# Side-chain requirements of a minibinder against an archaeal Trm112 family protein

The target is a small archaeal protein, or protein domain, of the Trm112 family. Its binding site consists mostly of loops, with a few helical residues, and combines hydrophobic side chains and accessible backbone with several charged groups.

Target sequence: MKRRLMEILACPIDKHYPLDLLVFEEKEEIVEGLLVCSECDRWYPISDEIPQLLPDDLRESMEDLRWLAKWKERVPERVLTSGKPFSLK

Starting binder, 86 residues: SKLDRLEQIFLDALELVRRNELTEKDLERVIDKAGVYGDLGIYLLTIFITFSGAYLKGRVSSKEFVKKFEKELMEAFREARIKANQ

All structures and binding outcomes described here come from prediction, and none has been measured.

Initially, the binder's helix 3 supplies most of the interface, running from Tyr43, against target Pro12 and Lys15, to Lys57, against target Glu49 and Ile50. Binder helix 2 meets target Lys2 and Ile8, while helix 4 passes near target Asp57. Each variant is made from the running best and compared with it.

## 1. I49F/R59M

I49F/R59M is predicted to bind far more weakly than the starting design. Binder Ile49, in helix 3, rests against target Leu5, Ile8 and Leu9, while the binder's loop residue Arg59 only grazes target Asp48 and Ile50. The variant cannot be placed reliably on the target. Phenylalanine may be too bulky for the aliphatic patch, but its effect is inseparable from the loss of arginine.

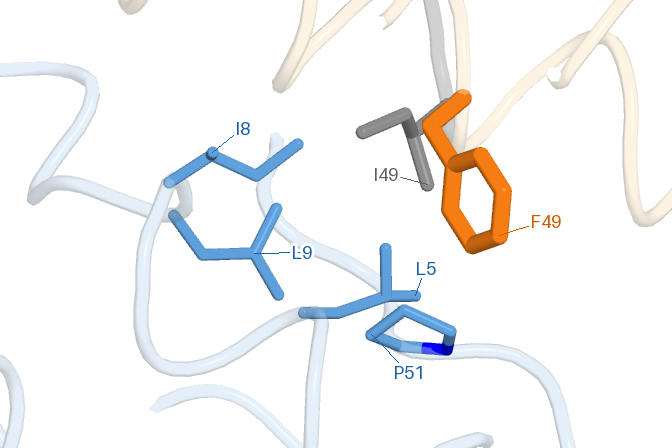
I49F beside target Leu5, Ile8, Leu9 and Pro51, with the old side chain gray, the new one orange and target residues blue. Dashes in these pictures mark polar contacts in a single prediction; some don't hold up in repeat predictions, and the text doesn't count them.

## 2. T50I/G53V

T50I/G53V is inferior by the score. In helix 3, binder Thr50 hydrogen-bonds to the backbone of target Pro51 and Leu53. Isoleucine still touches both but has no hydroxyl to form these bonds, a likely cost. Binder Val53 merely brushes target Glu49 and Ile50.

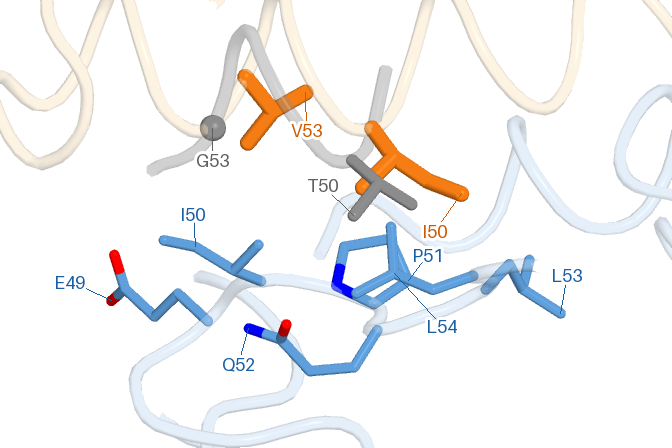
T50I/G53V along the target segment from Glu49 to Leu54.

## 3. D39S/F51V

With D39S/F51V, the design is predicted to bind more weakly. Binder Phe51 lies against target Leu54, which the smaller valine scarcely reaches, and binder Ile31 also loses target Ile8. Position 39, earlier in helix 3, remains marginal to target Lys15, so reduced hydrophobic packing is the likelier cause.

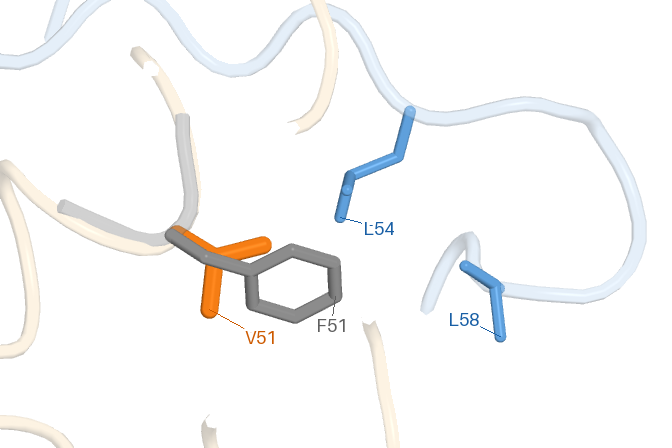
F51V with target Leu54 and Leu58.

## 4. I47H/R59V

I47H/R59V is far inferior by the score. Binder Ile47, in helix 3, originally covers target Pro55, whose nonpolar ring may be poorly matched by histidine. However, the variant yields no dependable model of the complex, and the removal of binder Arg59 could also be responsible.

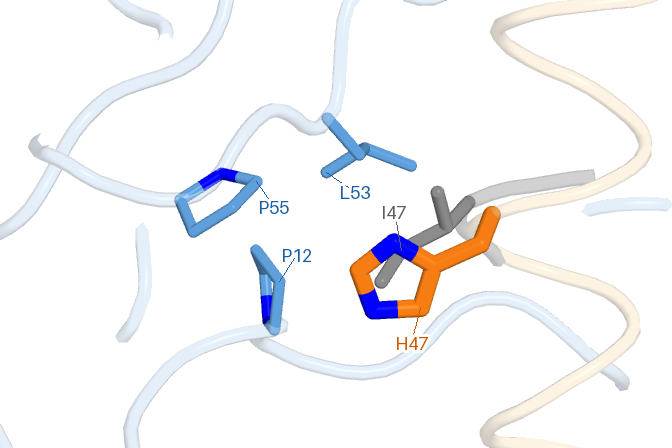
I47H with target Pro12, Leu53 and Pro55.

## 5. D39S/F51L

Weaker binding is predicted for D39S/F51L. Neither new side chain keeps a consistent hold on the target, so the packing of binder Phe51 against target Leu54 disappears. New contacts from binder Thr46 to target Leu9 and from binder Lys71 to target Asp57 do not make up the difference. Hydrophobicity alone may be insufficient at position 51, although D39S again accompanies the mutation.

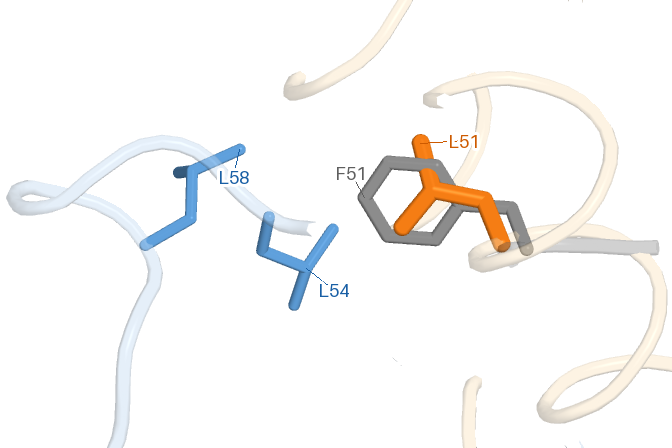
F51L with target Leu54 and Leu58.

## 6. G53F/K57W

G53F/K57W is predicted to bind far more weakly. Binder Lys57 forms a salt bridge with target Glu49 and leans on target Ile50, which binder Gly53 just reaches. The mutations remove that charge and put large rings on successive helical turns. Crowding is plausible, but the variant has no reliable bound arrangement to confirm it.

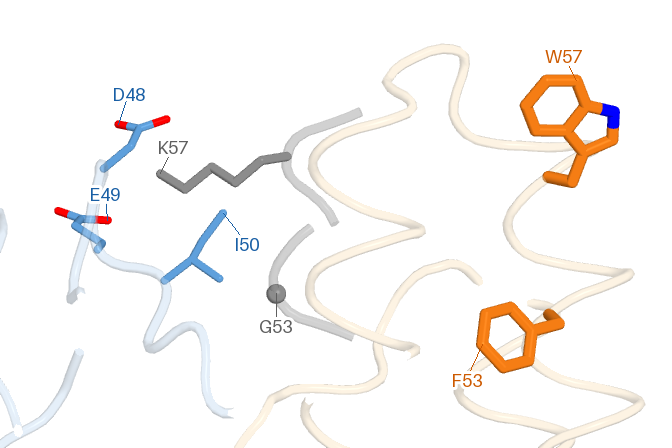
G53F/K57W, with the variant laid onto the earlier design's pose, near target Asp48, Glu49 and Ile50.

## 7. I42F/T46S

I42F/T46S is predicted to bind more tightly and becomes the running best. In helix 3, binder Ile42 only skims target Ile8 and Ala10, whereas Phe42 packs against target Ile8 and Tyr17. Binder Ser46 preserves threonine's hydrogen bond to the target's Ala10 backbone and its contact with Leu53. Binder Ile47, Ile49 and Lys57 also gain target Pro12, Pro51 and Asp48, respectively. The ring's longer reach is a reasonable explanation, though neither mutation is tested alone.

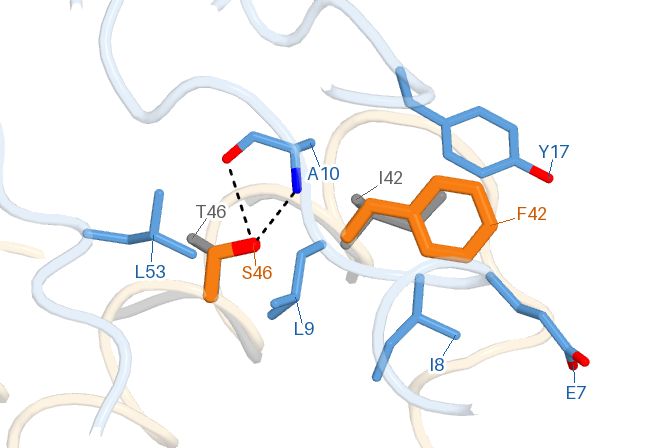
I42F/T46S with target Ile8, Ala10, Tyr17 and Leu53.

## 8. F42S/T50F

F42S/T50F is inferior by the score to the new running best. Binder Ser42 hydrogen-bonds to the backbone of target Ile8 but gives up the ring's packing against target Ile8 and Tyr17. Binder Phe50 contacts target Ile50, Gln52 and Leu54 but forfeits threonine's backbone hydrogen bonds. Either exchange could account for the decline.

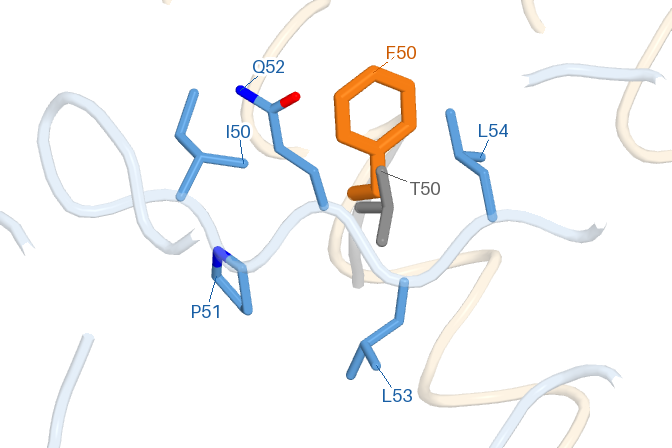
T50F along the target segment from Ile50 to Leu54.

## 9. F51I/K57H

Predicted binding is far weaker for F51I/K57H. Binder Ile51 loses phenylalanine's contacts with target Leu54 and Leu58. Binder His57 touches target Glu49 without lysine's salt bridge and hydrogen-bonds to target Glu29. Farther away, binder Phe42 and Glu28 lose their partners, which suggests that the whole binder has shifted.

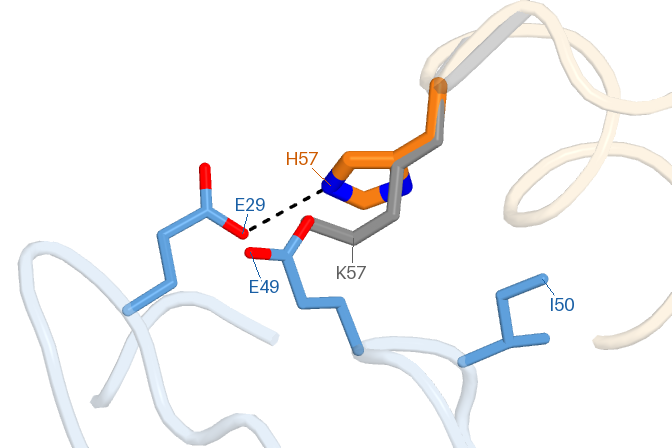
K57H, with the old binder laid onto the new pose, near target Glu29, Glu49 and Ile50.

## 10. I47F/R59S

By the score, I47F/R59S is far inferior. Binder Phe47 retains isoleucine's contacts with target Pro12 and Pro55, but binder Phe51 and Glu72 both lose target Leu58, perhaps because the larger ring props the surfaces apart. Serine also abolishes the salt bridge that binder Arg59 makes with target Asp48 in the running best.

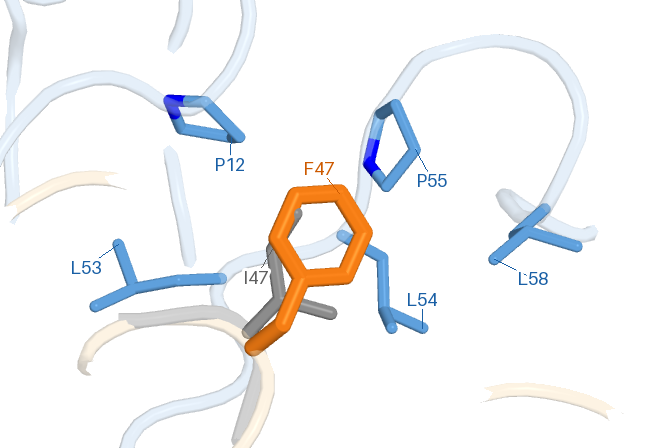
I47F with target Pro12, Pro55 and Leu58.

## 11. E24D/T50W

E24D/T50W is predicted to bind more weakly. Shortening binder Glu24, in helix 2, removes only a faint contact with target Lys2. Binder Trp50 lies against target Ile50, Gln52 and Leu54 but lacks threonine's bonds to the backbone. As with isoleucine and phenylalanine, packing appears to be a poor substitute for the hydroxyl.

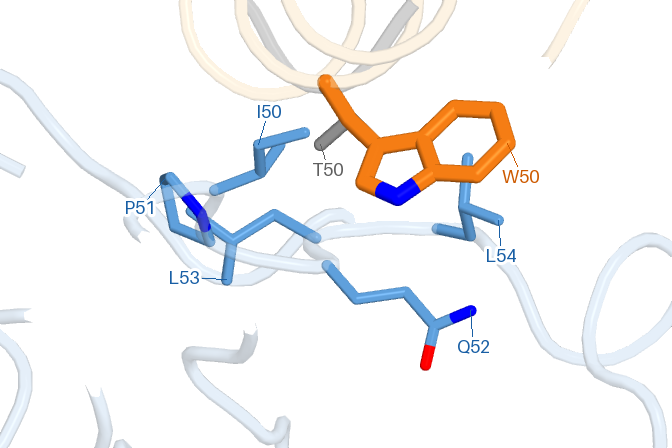
T50W along the target segment from Ile50 to Leu54.

## 12. R59K/E72D

The conservative pair R59K/E72D is inferior by the score. Binder Lys59 keeps the salt bridge to target Asp48 but not arginine's packing against it. In helix 4, binder Asp72 hardly reaches target Leu58, on which glutamate rests. Both charges are preserved, so side-chain shape and reach seem to matter.

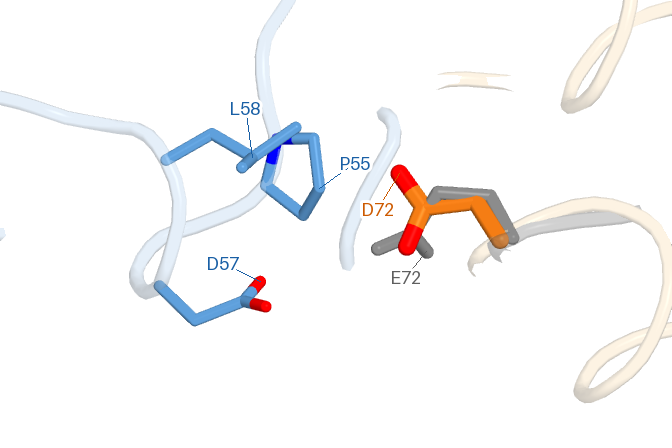
E72D with target Pro55, Asp57 and Leu58.

## 13. R59D/E72D

R59D/E72D is predicted to bind far more weakly. Binder Asp59 loses hold of target Asp48, which pairs with binder Lys57 instead, while binder Asp72 again only skirts the target. This variant differs from the preceding one solely at position 59, so the larger decline points to a preference for positive charge opposite target Asp48.

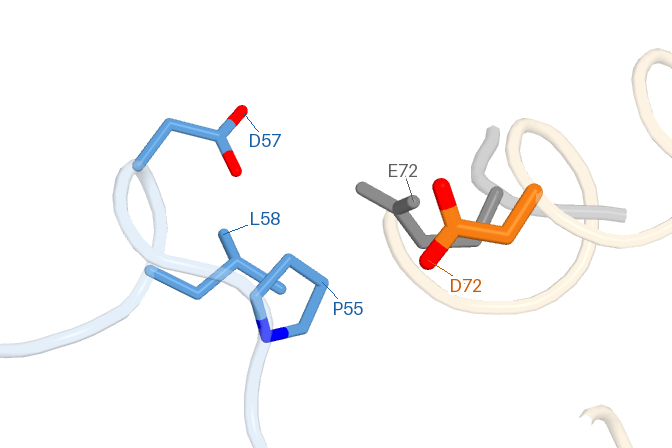
E72D, in the R59D/E72D variant, with target Pro55, Asp57 and Leu58.

## 14. S46T/I47R

S46T/I47R is far inferior by the score. Binder Thr46 restores the starting residue and keeps the hydrogen bond to target Ala10. Binder Arg47 still contacts target Pro12 and Pro55 and adds a hydrogen bond to the target's Leu53 backbone, yet binder Phe42 and Phe51 lose target Tyr17 and Leu54, respectively. A long, charged side chain between the prolines probably disturbs the packing on either side.

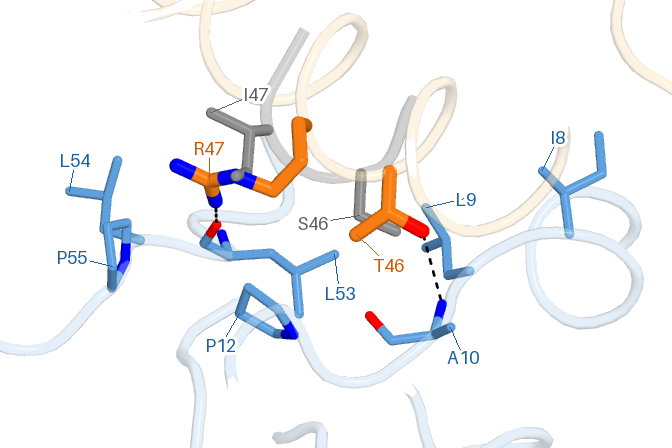
S46T/I47R with target Ala10, Pro12, Leu53 and Pro55.

## 15. E28D/E72Q

E28D/E72Q is predicted to bind about as tightly as the running best and is not retained. Binder Asp28, in helix 2, loses glutamate's salt bridge with target Lys2. Binder Gln72 stays against target Leu58 while removing a negative charge near target Asp57. The two effects may cancel, or both may be small.

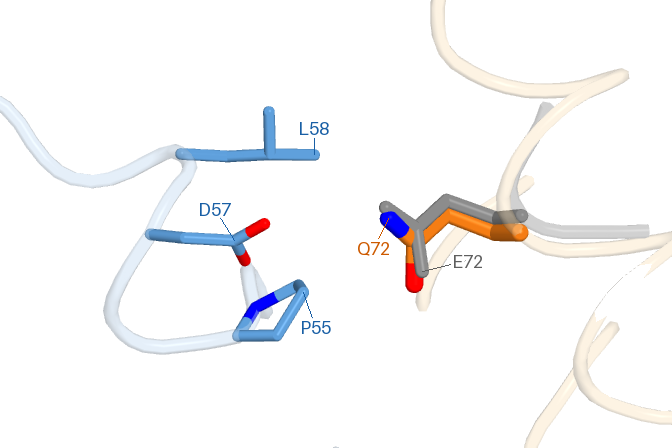
E72Q with target Pro55, Asp57 and Leu58.

## 16. D39S/I47V

Binding is predicted to weaken with D39S/I47V. Binder position 39 keeps its glancing contact with target Lys15. Binder Val47, one carbon smaller than isoleucine, now only grazes target Pro12 and Pro55, suggesting that it leaves the space between them underfilled.

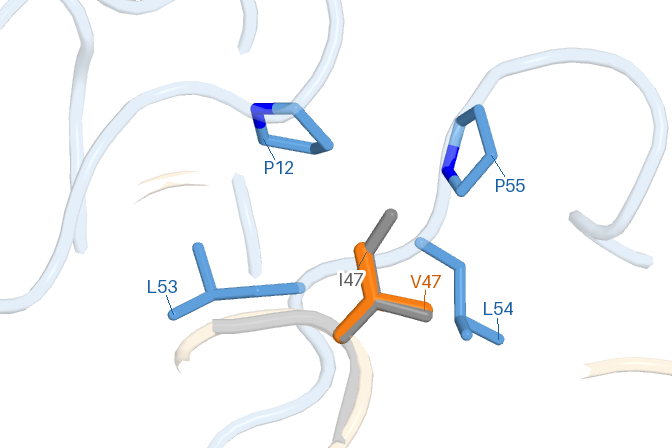
I47V with target Pro12, Leu53 and Pro55.

## 17. E24D/L45F

E24D/L45F is predicted to bind far more weakly. In helix 3, binder Leu45 just reaches target Ile8, whereas phenylalanine presses against target Ile8 and Leu9. Meanwhile binder Ile47 loses target Pro12, and binder Asp24 falls short of target Lys2. The ring may displace the helix, but these contacts do not clearly explain so large a decline.

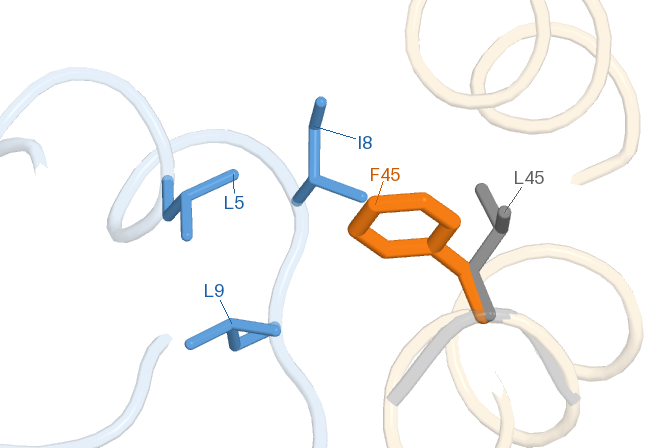
L45F with target Leu5, Ile8 and Leu9.

## 18. K68E/E72I

K68E/E72I is superior by the score, and both helix 4 mutations are carried forward. Binder Glu68 lightly touches target Leu58, where lysine has no consistent contact. Binder Ile72 packs less against that leucine than glutamate does, but removes the like charge near target Asp57. Relief of repulsion may contribute, although E28D/E72Q removes the same charge without a net gain, so the explanation is incomplete.

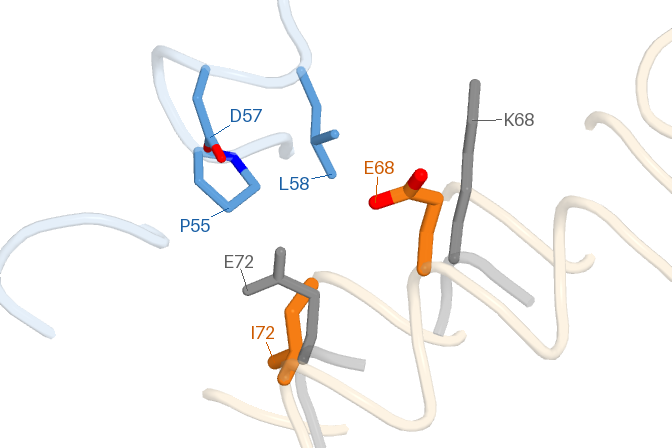
K68E/E72I with target Pro55, Asp57 and Leu58.

## 19. D39L/A54K

D39L/A54K is predicted to bind more tightly and becomes the running best. Binder Leu39 settles against target Tyr17, which aspartate only brushes, giving the ring a nonpolar neighbour. Farther along helix 3, binder Lys54 replaces alanine's faint contact with target Ile50 by a hydrogen bond to target Gln52. Binder Leu45 also closes onto target Ile8. Either mutation, or both, may supply the gain.

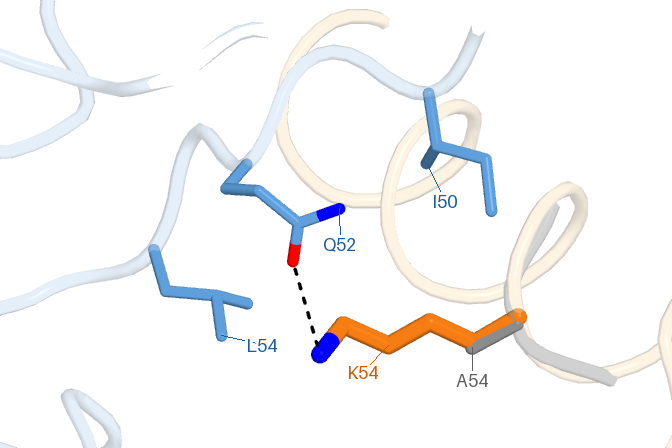
A54K with target Ile50, Gln52 and Leu54.

## The final design

The best design is variant 19, which carries D39L/I42F/T46S/A54K/K68E/E72I. It is far superior to the start by the score, and its interface is predicted with confidence.

Final sequence: SKLDRLEQIFLDALELVRRNELTEKDLERVIDKAGVYGLLGFYLLSIFITFSGKYLKGRVSSKEFVKEFEKILMEAFREARIKANQ

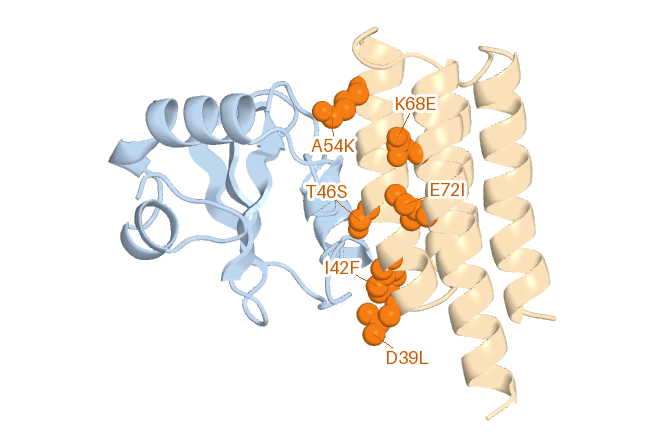
The final complex, with the target pale blue, the binder pale orange and side chains that differ from the start as orange spheres.

## What the target asks of a binder

Because the mutations come in pairs, most preferences at single positions are inferred. The predictions favor a central helix that meets the target backbone with small hydroxyl side chains: serine or threonine at binder position 46 for target Ala10, and threonine at 50 for target Pro51 and Leu53.

Around these, they favor closely fitted hydrophobic residues. Binder Leu39 and Phe42 cover target Tyr17, binder Tyr43 meets target Pro12, and binder Ile47 spans target Pro12 and Pro55. Binder Ile49 rests on target Leu5 and Pro51, and binder Phe51 on target Leu54 and Leu58. At the edges, the preferred binder offers Lys57 and Arg59 to the acidic loop around target Asp48, Lys54 to target Gln52, and Glu68 with Ile72 near target Leu58.

On the binder, the predictions disfavor hydrophobic replacements for Thr50, smaller aliphatic residues at 51, smaller, bulkier or charged substitutes for Ile47, and loss of positive charge at 57 or 59. Variants with phenylalanine at 45, 49 or 53 also fare poorly. Added bulk appears useful where it reaches uncovered target surface while leaving the central hydrogen bonds and packing intact.